Engineer: The target is the bacterial [ribosomal protein bS18]-alanine N-acetyltransferase: MRIERVSFPKPWTRAMFEGELKNPVSSAYTLKVRPDDDELAAYIVFWIVHGEAHILNIAVDPRWRGRGVASRLLGFVLQIMKRRMVYEVFLEVRVSNEYAKSLYKKFGFREAFIRRNYYGDEDAIVMVLDL

The starting binder is an antibody Fv: VH: EVQLVESGGGLIQPGGSLRLSCAASGLNISSHGMSWVRQAPGKGLEWVSVIVGIGIIDYADSVKGRFTISRDNSKNTLYLQMNSLRAEDTAVYYCARLFGESGSWGQGTLVTVSS VL: DIQMTQSPSSLSASVGDRVTITCQASQDISDRLNWYQQKPGKAPKLLIYDATSLKTGVPSRFSGSGSGTDFTFTISSLQPEDIATYYCQQNYELPFTFGQGTRLEIK

Folding the sequences together gives this model.
Amino acid sequence: MRIERVSFPKPWTRAMFEGELKNPVSSAYTLKVRPDDDELAAYIVFWIVHGEAHILNIAVDPRWRGRGVASRLLGFVLQIMKRRMVYEVFLEVRVSNEYAKSLYKKFGFREAFIRRNYYGDEDAIVMVLDL
Amino acid sequence: EVQLVESGGGLIQPGGSLRLSCAASGLNISSHGMSWVRQAPGKGLEWVSVIVGIGIIDYADSVKGRFTISRDNSKNTLYLQMNSLRAEDTAVYYCARLFGESGSWGQGTLVTVSS
Amino acid sequence: DIQMTQSPSSLSASVGDRVTITCQASQDISDRLNWYQQKPGKAPKLLIYDATSLKTGVPSRFSGSGSGTDFTFTISSLQPEDIATYYCQQNYELPFTFGQGTRLEIK
Repeated sequence: MRIERVSFPKPWTRAMFEGELKNPVSSAYTLKVRPDDDELAAYIVFWIVHGEAHILNIAVDPRWRGRGVASRLLGFVLQIMKRRMVYEVFLEVRVSNEYAKSLYKKFGFREAFIRRNYYGDEDAIVMVLDL
Repeated sequence: EVQLVESGGGLIQPGGSLRLSCAASGLNISSHGMSWVRQAPGKGLEWVSVIVGIGIIDYADSVKGRFTISRDNSKNTLYLQMNSLRAEDTAVYYCARLFGESGSWGQGTLVTVSS
Repeated sequence: DIQMTQSPSSLSASVGDRVTITCQASQDISDRLNWYQQKPGKAPKLLIYDATSLKTGVPSRFSGSGSGTDFTFTISSLQPEDIATYYCQQNYELPFTFGQGTRLEIK
């Protein structure tokens, strides 16, 4: 829960995270600081439905930012999606989040369109990756 | 060969309901965004609704609360449920992909809302 | 909503002429603009996407240019089969919007 509270202006609560894990199309992966430790460096939550995926959340503990943690976790999950025959991946990101946009562009995501006021206090850019 | 075929249009009285279907072949309707676009007789094109991926749905203000877009991926079919129809909803309704190089349109189905 | 304004509303030209249609967005839409051709009684067809990219199979006499708010669609040498109404459309921001159309006729 520590990672979730620090990563976003409105971070996912434990209840929101646990509620999404009950959704049968949801998947979540974590990157632990140590293999046998419950301390998380990052996590990612996504949906896969047939050949389509939607990344709901990626969060990295502030202590581990700038070390390629998000990149490693995202790359791992995209390989899972390829093996599951996913051909298209969507996500939303705050228009002001230059770091995340740059990260997604490195993986081949492109900006598709804007959802106005999606976050309540900010617009979202929808980004898409064709696999 | 991509083919989009709309159906379900017809004559209906104001306040009535219709459900439009768009059967697709040669493309997967769950891939990329799919839209409904309408064209009133003698008028220009008006975007009505979009469904993108699993979780993105939006509507033109003129139809919000009355129209619902959906799809059945097992039938590769897009739907538009239209409720509380008004005379100004009279148009040819197209299903279309409005995003990227793969843009495609069906032939359209006419909806006429008249007393 | 982003308003798209086309000019002219209608146009007559001779076979072989260069034809230019413009489209102005009410705000910066980057290059997120498509051009469509609609022949009488038919559904629209995509000609140009992302302002300048020609769809595969579309004749090279069609081209597009511009970014930001001002966009231009050009037919370098008008052919008889180009009689149609032409629409621009932005897909930068929901709701997606179309220009009012330009009706092109042969003199």

How does it sit?

Analyst: Every structure and binding outcome here is computed, and none is measured. Numbering runs sequentially along each chain; H: and L: mark the binder's heavy and light chains, and unprefixed residues are the target's.

The Fv lies across a group of target strands. CDR-H2 covers W47, F90, F113 and their neighbours, CDR-H1 meets Y87 and E88, and CDR-L3 runs alongside F113 and I114. Framework residues add salt bridges, H:R71 to E52 and L:D1 to R116.

Engineer: What does E to N at position L:93 do?

Analyst: This CDR-L3 glutamate rests on I114 and forms a salt bridge with R116. The mutant comes out behind in the prediction, with no reliable pose. Perhaps the shorter polar side chain covers I114 less well.

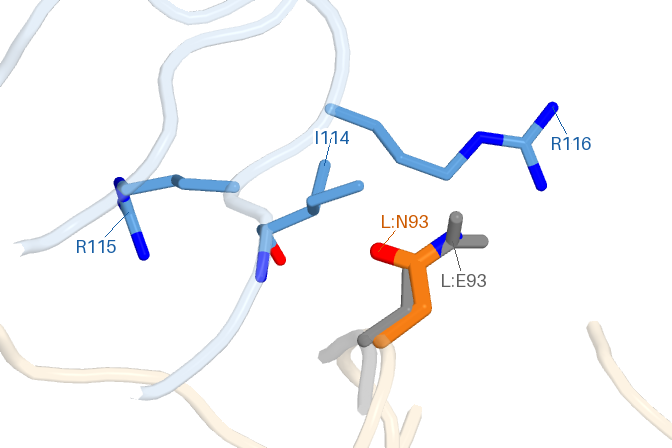
E to N at position L:93 with I114, R115 and R116, showing the old side chain in gray, the new in orange and target residues in blue. The close-ups each come from a single predicted structure, whose polar contacts are dashed; the text goes by what most predictions agree on, which may be fewer bonds.

Engineer: And Y to H at position L:92?

Analyst: The tyrosine lies against I114, and their backbones share a hydrogen bond. The mutation is predicted to be helpful, so this mutant becomes the parent. Histidine keeps both interactions, which leaves the gain unexplained by the contacts.

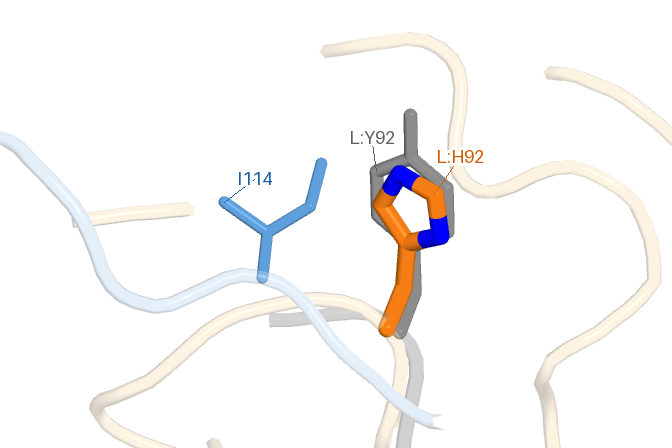
Y to H at position L:92, beside I114.

Engineer: How about L to F at position L:94?

Analyst: The leucine touches F113 and makes another backbone hydrogen bond to I114. Phenylalanine is predicted to be harmful, and the complex no longer models confidently. A larger, rigid ring may not fit while the backbones stay paired.

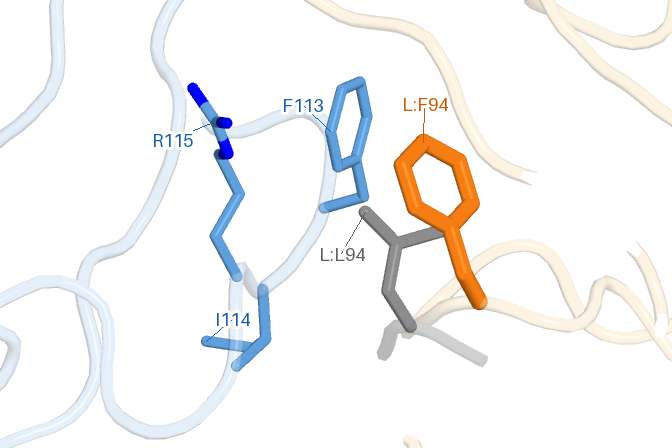
L to F at position L:94, with F113, I114 and R115.

Engineer: In CDR-H1, what about S to L at position H:31?

Analyst: In this parent the serine only grazes Y87 and E88. The mutant comes out far behind in the prediction and has no dependable pose. Such light contacts do not explain so large a loss.

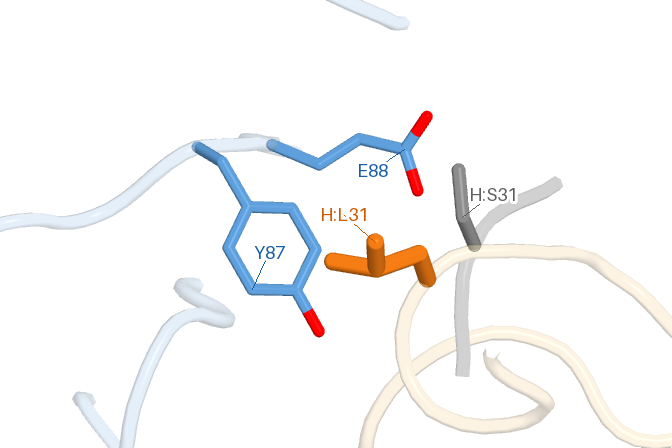
S to L at position H:31, laid onto the parent's pose near Y87 and E88.

Engineer: What happens with V to E at position H:52?

Analyst: This CDR-H2 valine nestles against F90 and F113. The change is predicted to be very harmful, leaving the binder's placement uncertain. A carboxylate between those rings would probably shed water without gaining a polar partner.

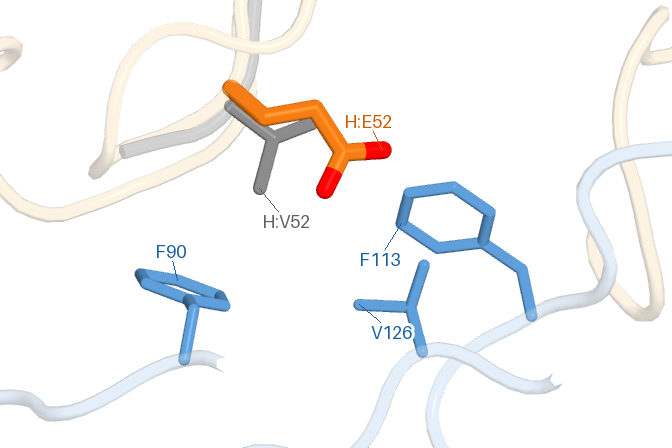
V to E at position H:52, laid onto the parent's pose with F90, F113 and V126.

Engineer: And S to Y at position H:30?

Analyst: The serine, in CDR-H1, hydrogen-bonds to Y87. Tyrosine is predicted to be harmless, but with no gain the parent stays. The new ring leans on Y87, plausibly making up for the lost bond.

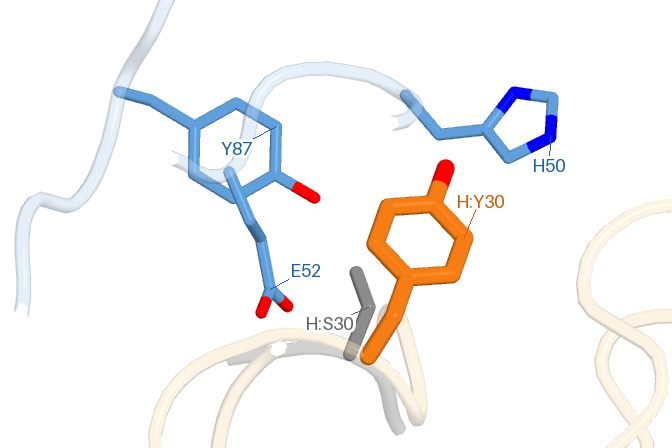
S to Y at position H:30, with H50, E52 and Y87.

Engineer: In CDR-L1, how does R to W at position L:32 fare?

Analyst: The arginine hydrogen-bonds to the backbone of E111 and A112 and lies against A112. In the prediction, tryptophan comes out far behind, without a trustworthy pose. A stiff, uncharged indole likely cannot reproduce arginine's flexible polar reach to this strand.

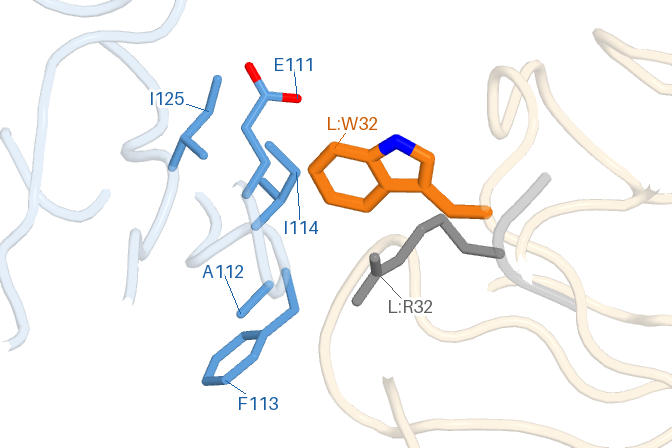
R to W at position L:32, with E111, A112, F113, I114 and I125.

Engineer: What about G to R at position H:55?

Analyst: This CDR-H2 glycine makes only glancing contact with W47, H54 and R115. The mutant comes out ahead in the prediction and becomes the parent. Arginine lies along W47, H54 and L56, although L:R32 loses its bonds to the E111 and A112 backbone. The long side chain probably covers surface that glycine leaves bare, and its guanidinium suits aromatic neighbours.

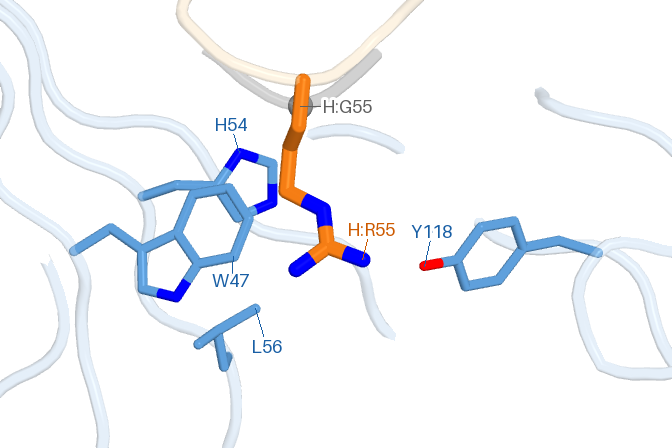
G to R at position H:55, with W47, H54, L56 and Y118.

Engineer: And E to M at position L:93?

Analyst: Here the glutamate touches I114 and R116 and pairs with R116's charge, but also sits near the negative D123. Methionine is predicted to be helpful and is carried forward. It rests on I114 with no salt bridge, and may gain by keeping a long contact surface while removing repulsion from D123. Asparagine also drops the charge, in an earlier parent, so neutrality alone seems insufficient.

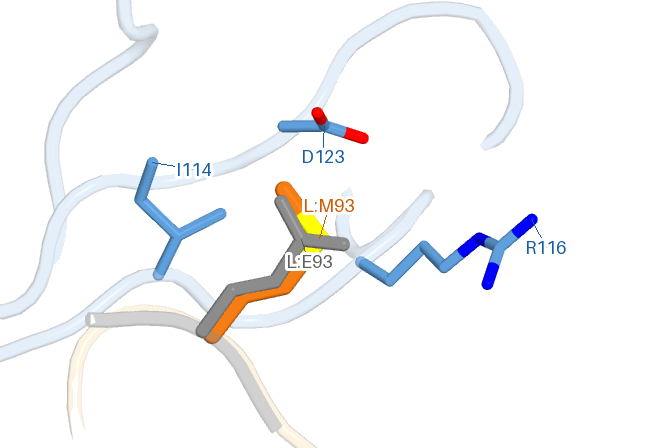
E to M at position L:93, with I114, R116 and D123.

Engineer: What does R to Y at position L:32 do?

Analyst: The arginine now lies against E111 and forms a salt bridge with it. This mutant comes out behind in the prediction. Tyrosine only brushes E111 and A112. Together with the tryptophan result, that suggests this spot prefers a flexible, positive side chain to a ring.

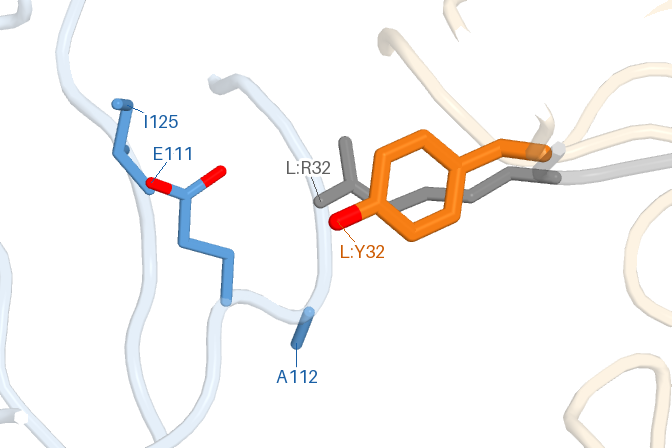
R to Y at position L:32, with E111, A112 and I125.

Engineer: How about V to F at position H:52?

Analyst: The valine still sits on F90 and F113. Phenylalanine is predicted to be harmful. It keeps both neighbours and reaches V126 and V128, but H:H32 loses a hydrogen bond to E88. The extra bulk may nudge the heavy chain out of place, so touching more of the target need not mean fitting better.

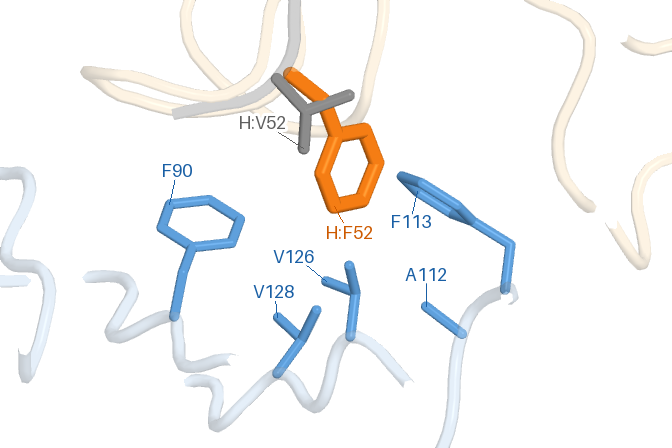
V to F at position H:52, with F90, A112, F113, V126 and V128.

Engineer: And I to G at position H:56?

Analyst: This CDR-H2 isoleucine fits among H54, F113, R115 and V126. The prediction has the mutant coming out far behind. Glycine scarcely reaches R115. Hydrogen bonds appear from H:H32 to R110 and from H:R55 to Y118, along with a salt bridge from H:D58 to R115, but they apparently cannot replace the lost hydrophobic filling.

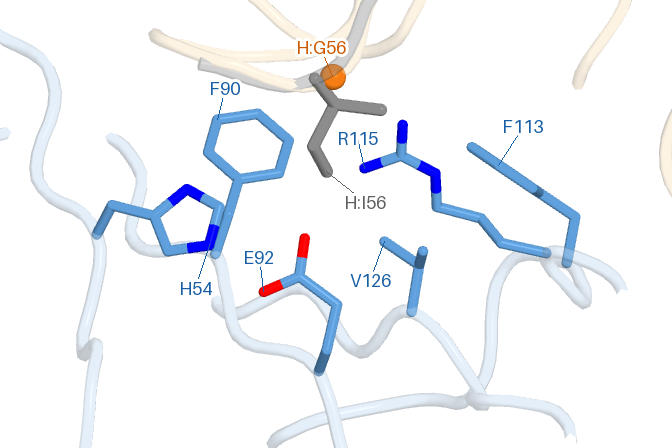
I to G at position H:56, with H54, F90, E92, F113, R115 and V126.

Engineer: What about S to Y at position H:31?

Analyst: The serine remains at the fringe of Y87 and E88. Tyrosine comes out level in the prediction and is not kept. It settles against both residues, so there appears to be room here, and size alone is an unlikely explanation for the leucine result.

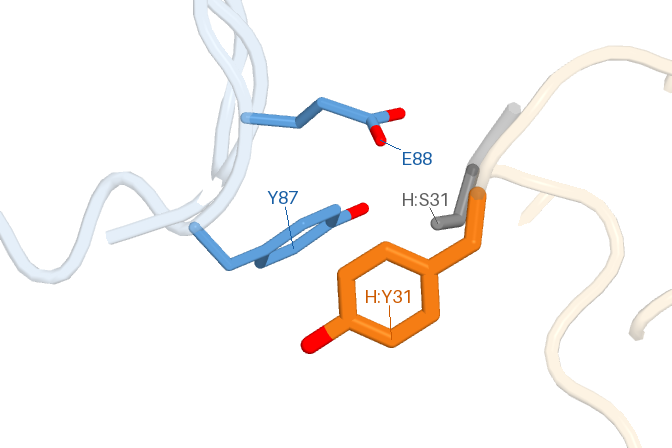
S to Y at position H:31, with Y87 and E88.

Engineer: How does S to K at position H:30 fare?

Analyst: The serine touches E52 and hydrogen-bonds to Y87. The mutation is predicted to be harmless, and the parent is unchanged. Lysine rests on Y87, while the backbone bond from H:H32 to E88 and the bond from H:N73 to E52 disappear. As with tyrosine, contact with Y87 may be enough to compensate.

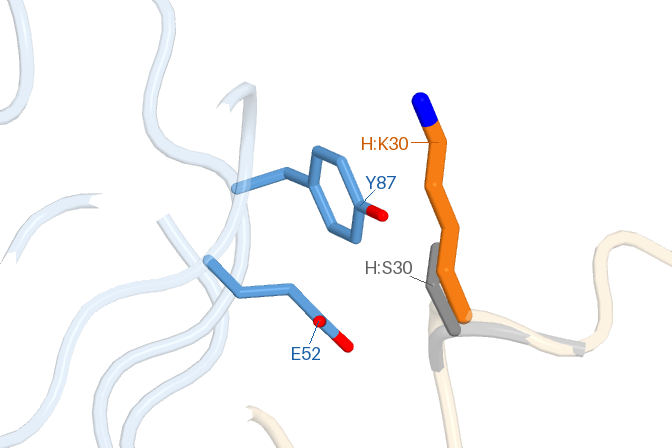
S to K at position H:30, with E52 and Y87.

Engineer: And G to N at position H:53?

Analyst: This CDR-H2 glycine lies just within reach of E52 and F90. Asparagine is predicted to be strongly harmful. It presses on F90, H:I54 loses contact with E52 and A53, and H:N73 loses its bond to E52. H:R55 gains hydrogen bonds to H54 and Y118 and a salt bridge to E92, evidently without making up the loss. Glycine probably provides the clearance or backbone shape that seats this loop.

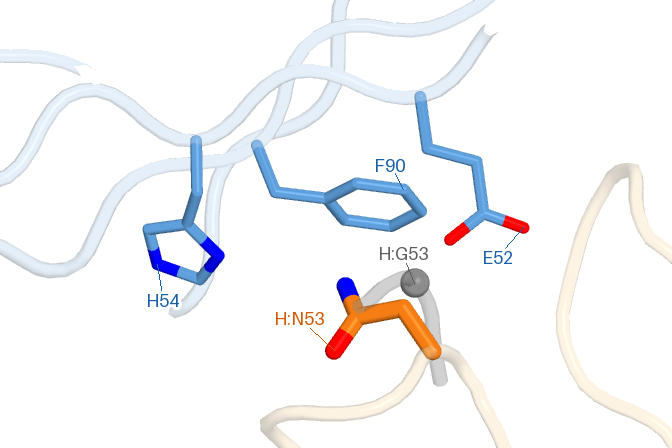
G to N at position H:53, with E52, H54 and F90.

Engineer: What happens with S to V at position H:31?

Analyst: Again the serine only skims Y87 and E88. The prediction puts the mutant about even with the parent, which stays. Valine touches Y87, apparently for little benefit. Leucine's loss, which arises in an earlier parent, remains unexplained.

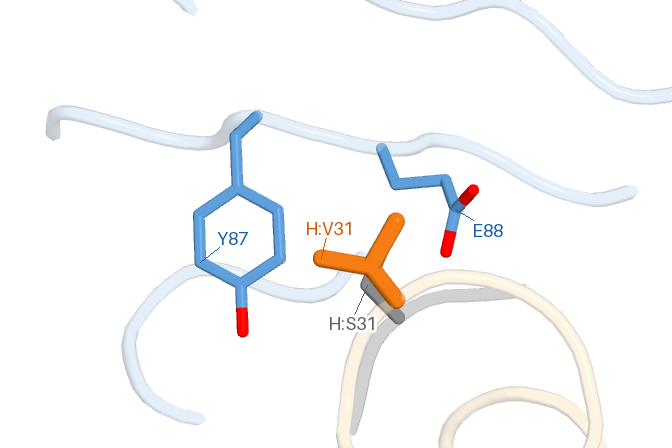
S to V at position H:31, with Y87 and E88.

Engineer: Which design is best overall?

Analyst: The one with Y to H at position L:92, G to R at position H:55 and E to M at position L:93. It comes out far ahead of the start in the prediction, with a confidently modelled interface. Its sequences are: VH: EVQLVESGGGLIQPGGSLRLSCAASGLNISSHGMSWVRQAPGKGLEWVSVIVGIRIIDYADSVKGRFTISRDNSKNTLYLQMNSLRAEDTAVYYCARLFGESGSWGQGTLVTVSS VL: DIQMTQSPSSLSASVGDRVTITCQASQDISDRLNWYQQKPGKAPKLLIYDATSLKTGVPSRFSGSGSGTDFTFTISSLQPEDIATYYCQQNHMLPFTFGQGTRLEIK

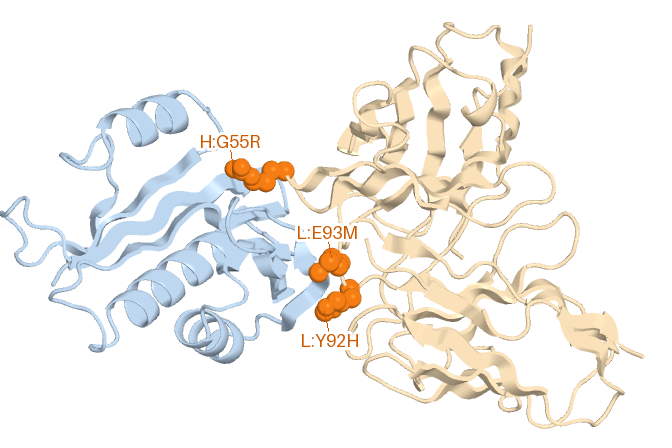
The whole final complex, with the target in pale blue, the binder in pale orange and side chains that differ from the start as orange spheres.

Engineer: So what does this target want from a binder?

Analyst: The predictions favor a closely fitted hydrophobic core around F90 and F113, with compact valine at H:52, isoleucine at H:56 and leucine at L:94. H:F99 and L:F96 also touch F113, though neither is varied. In CDR-H2 they favor glycine at H:53, which seems to let H:I54 settle on its strands, and arginine at H:55 across W47, H54 and L56.

On the light chain, the favored design pairs the backbone of L:92 and L:94 with I114. Histidine is preferred to tyrosine at L:92, a long nonpolar methionine suits L:93, and arginine at L:32 complements E111. H:30 and H:31 accept several side chains without predicted gain.

The predictions argue against charge or extra bulk at H:52, emptying H:56, asparagine at H:53 or L:93, aromatic rings at L:32 or L:94, and leucine at H:31. New polar contacts elsewhere do not rescue the mutants whose core fit is disturbed.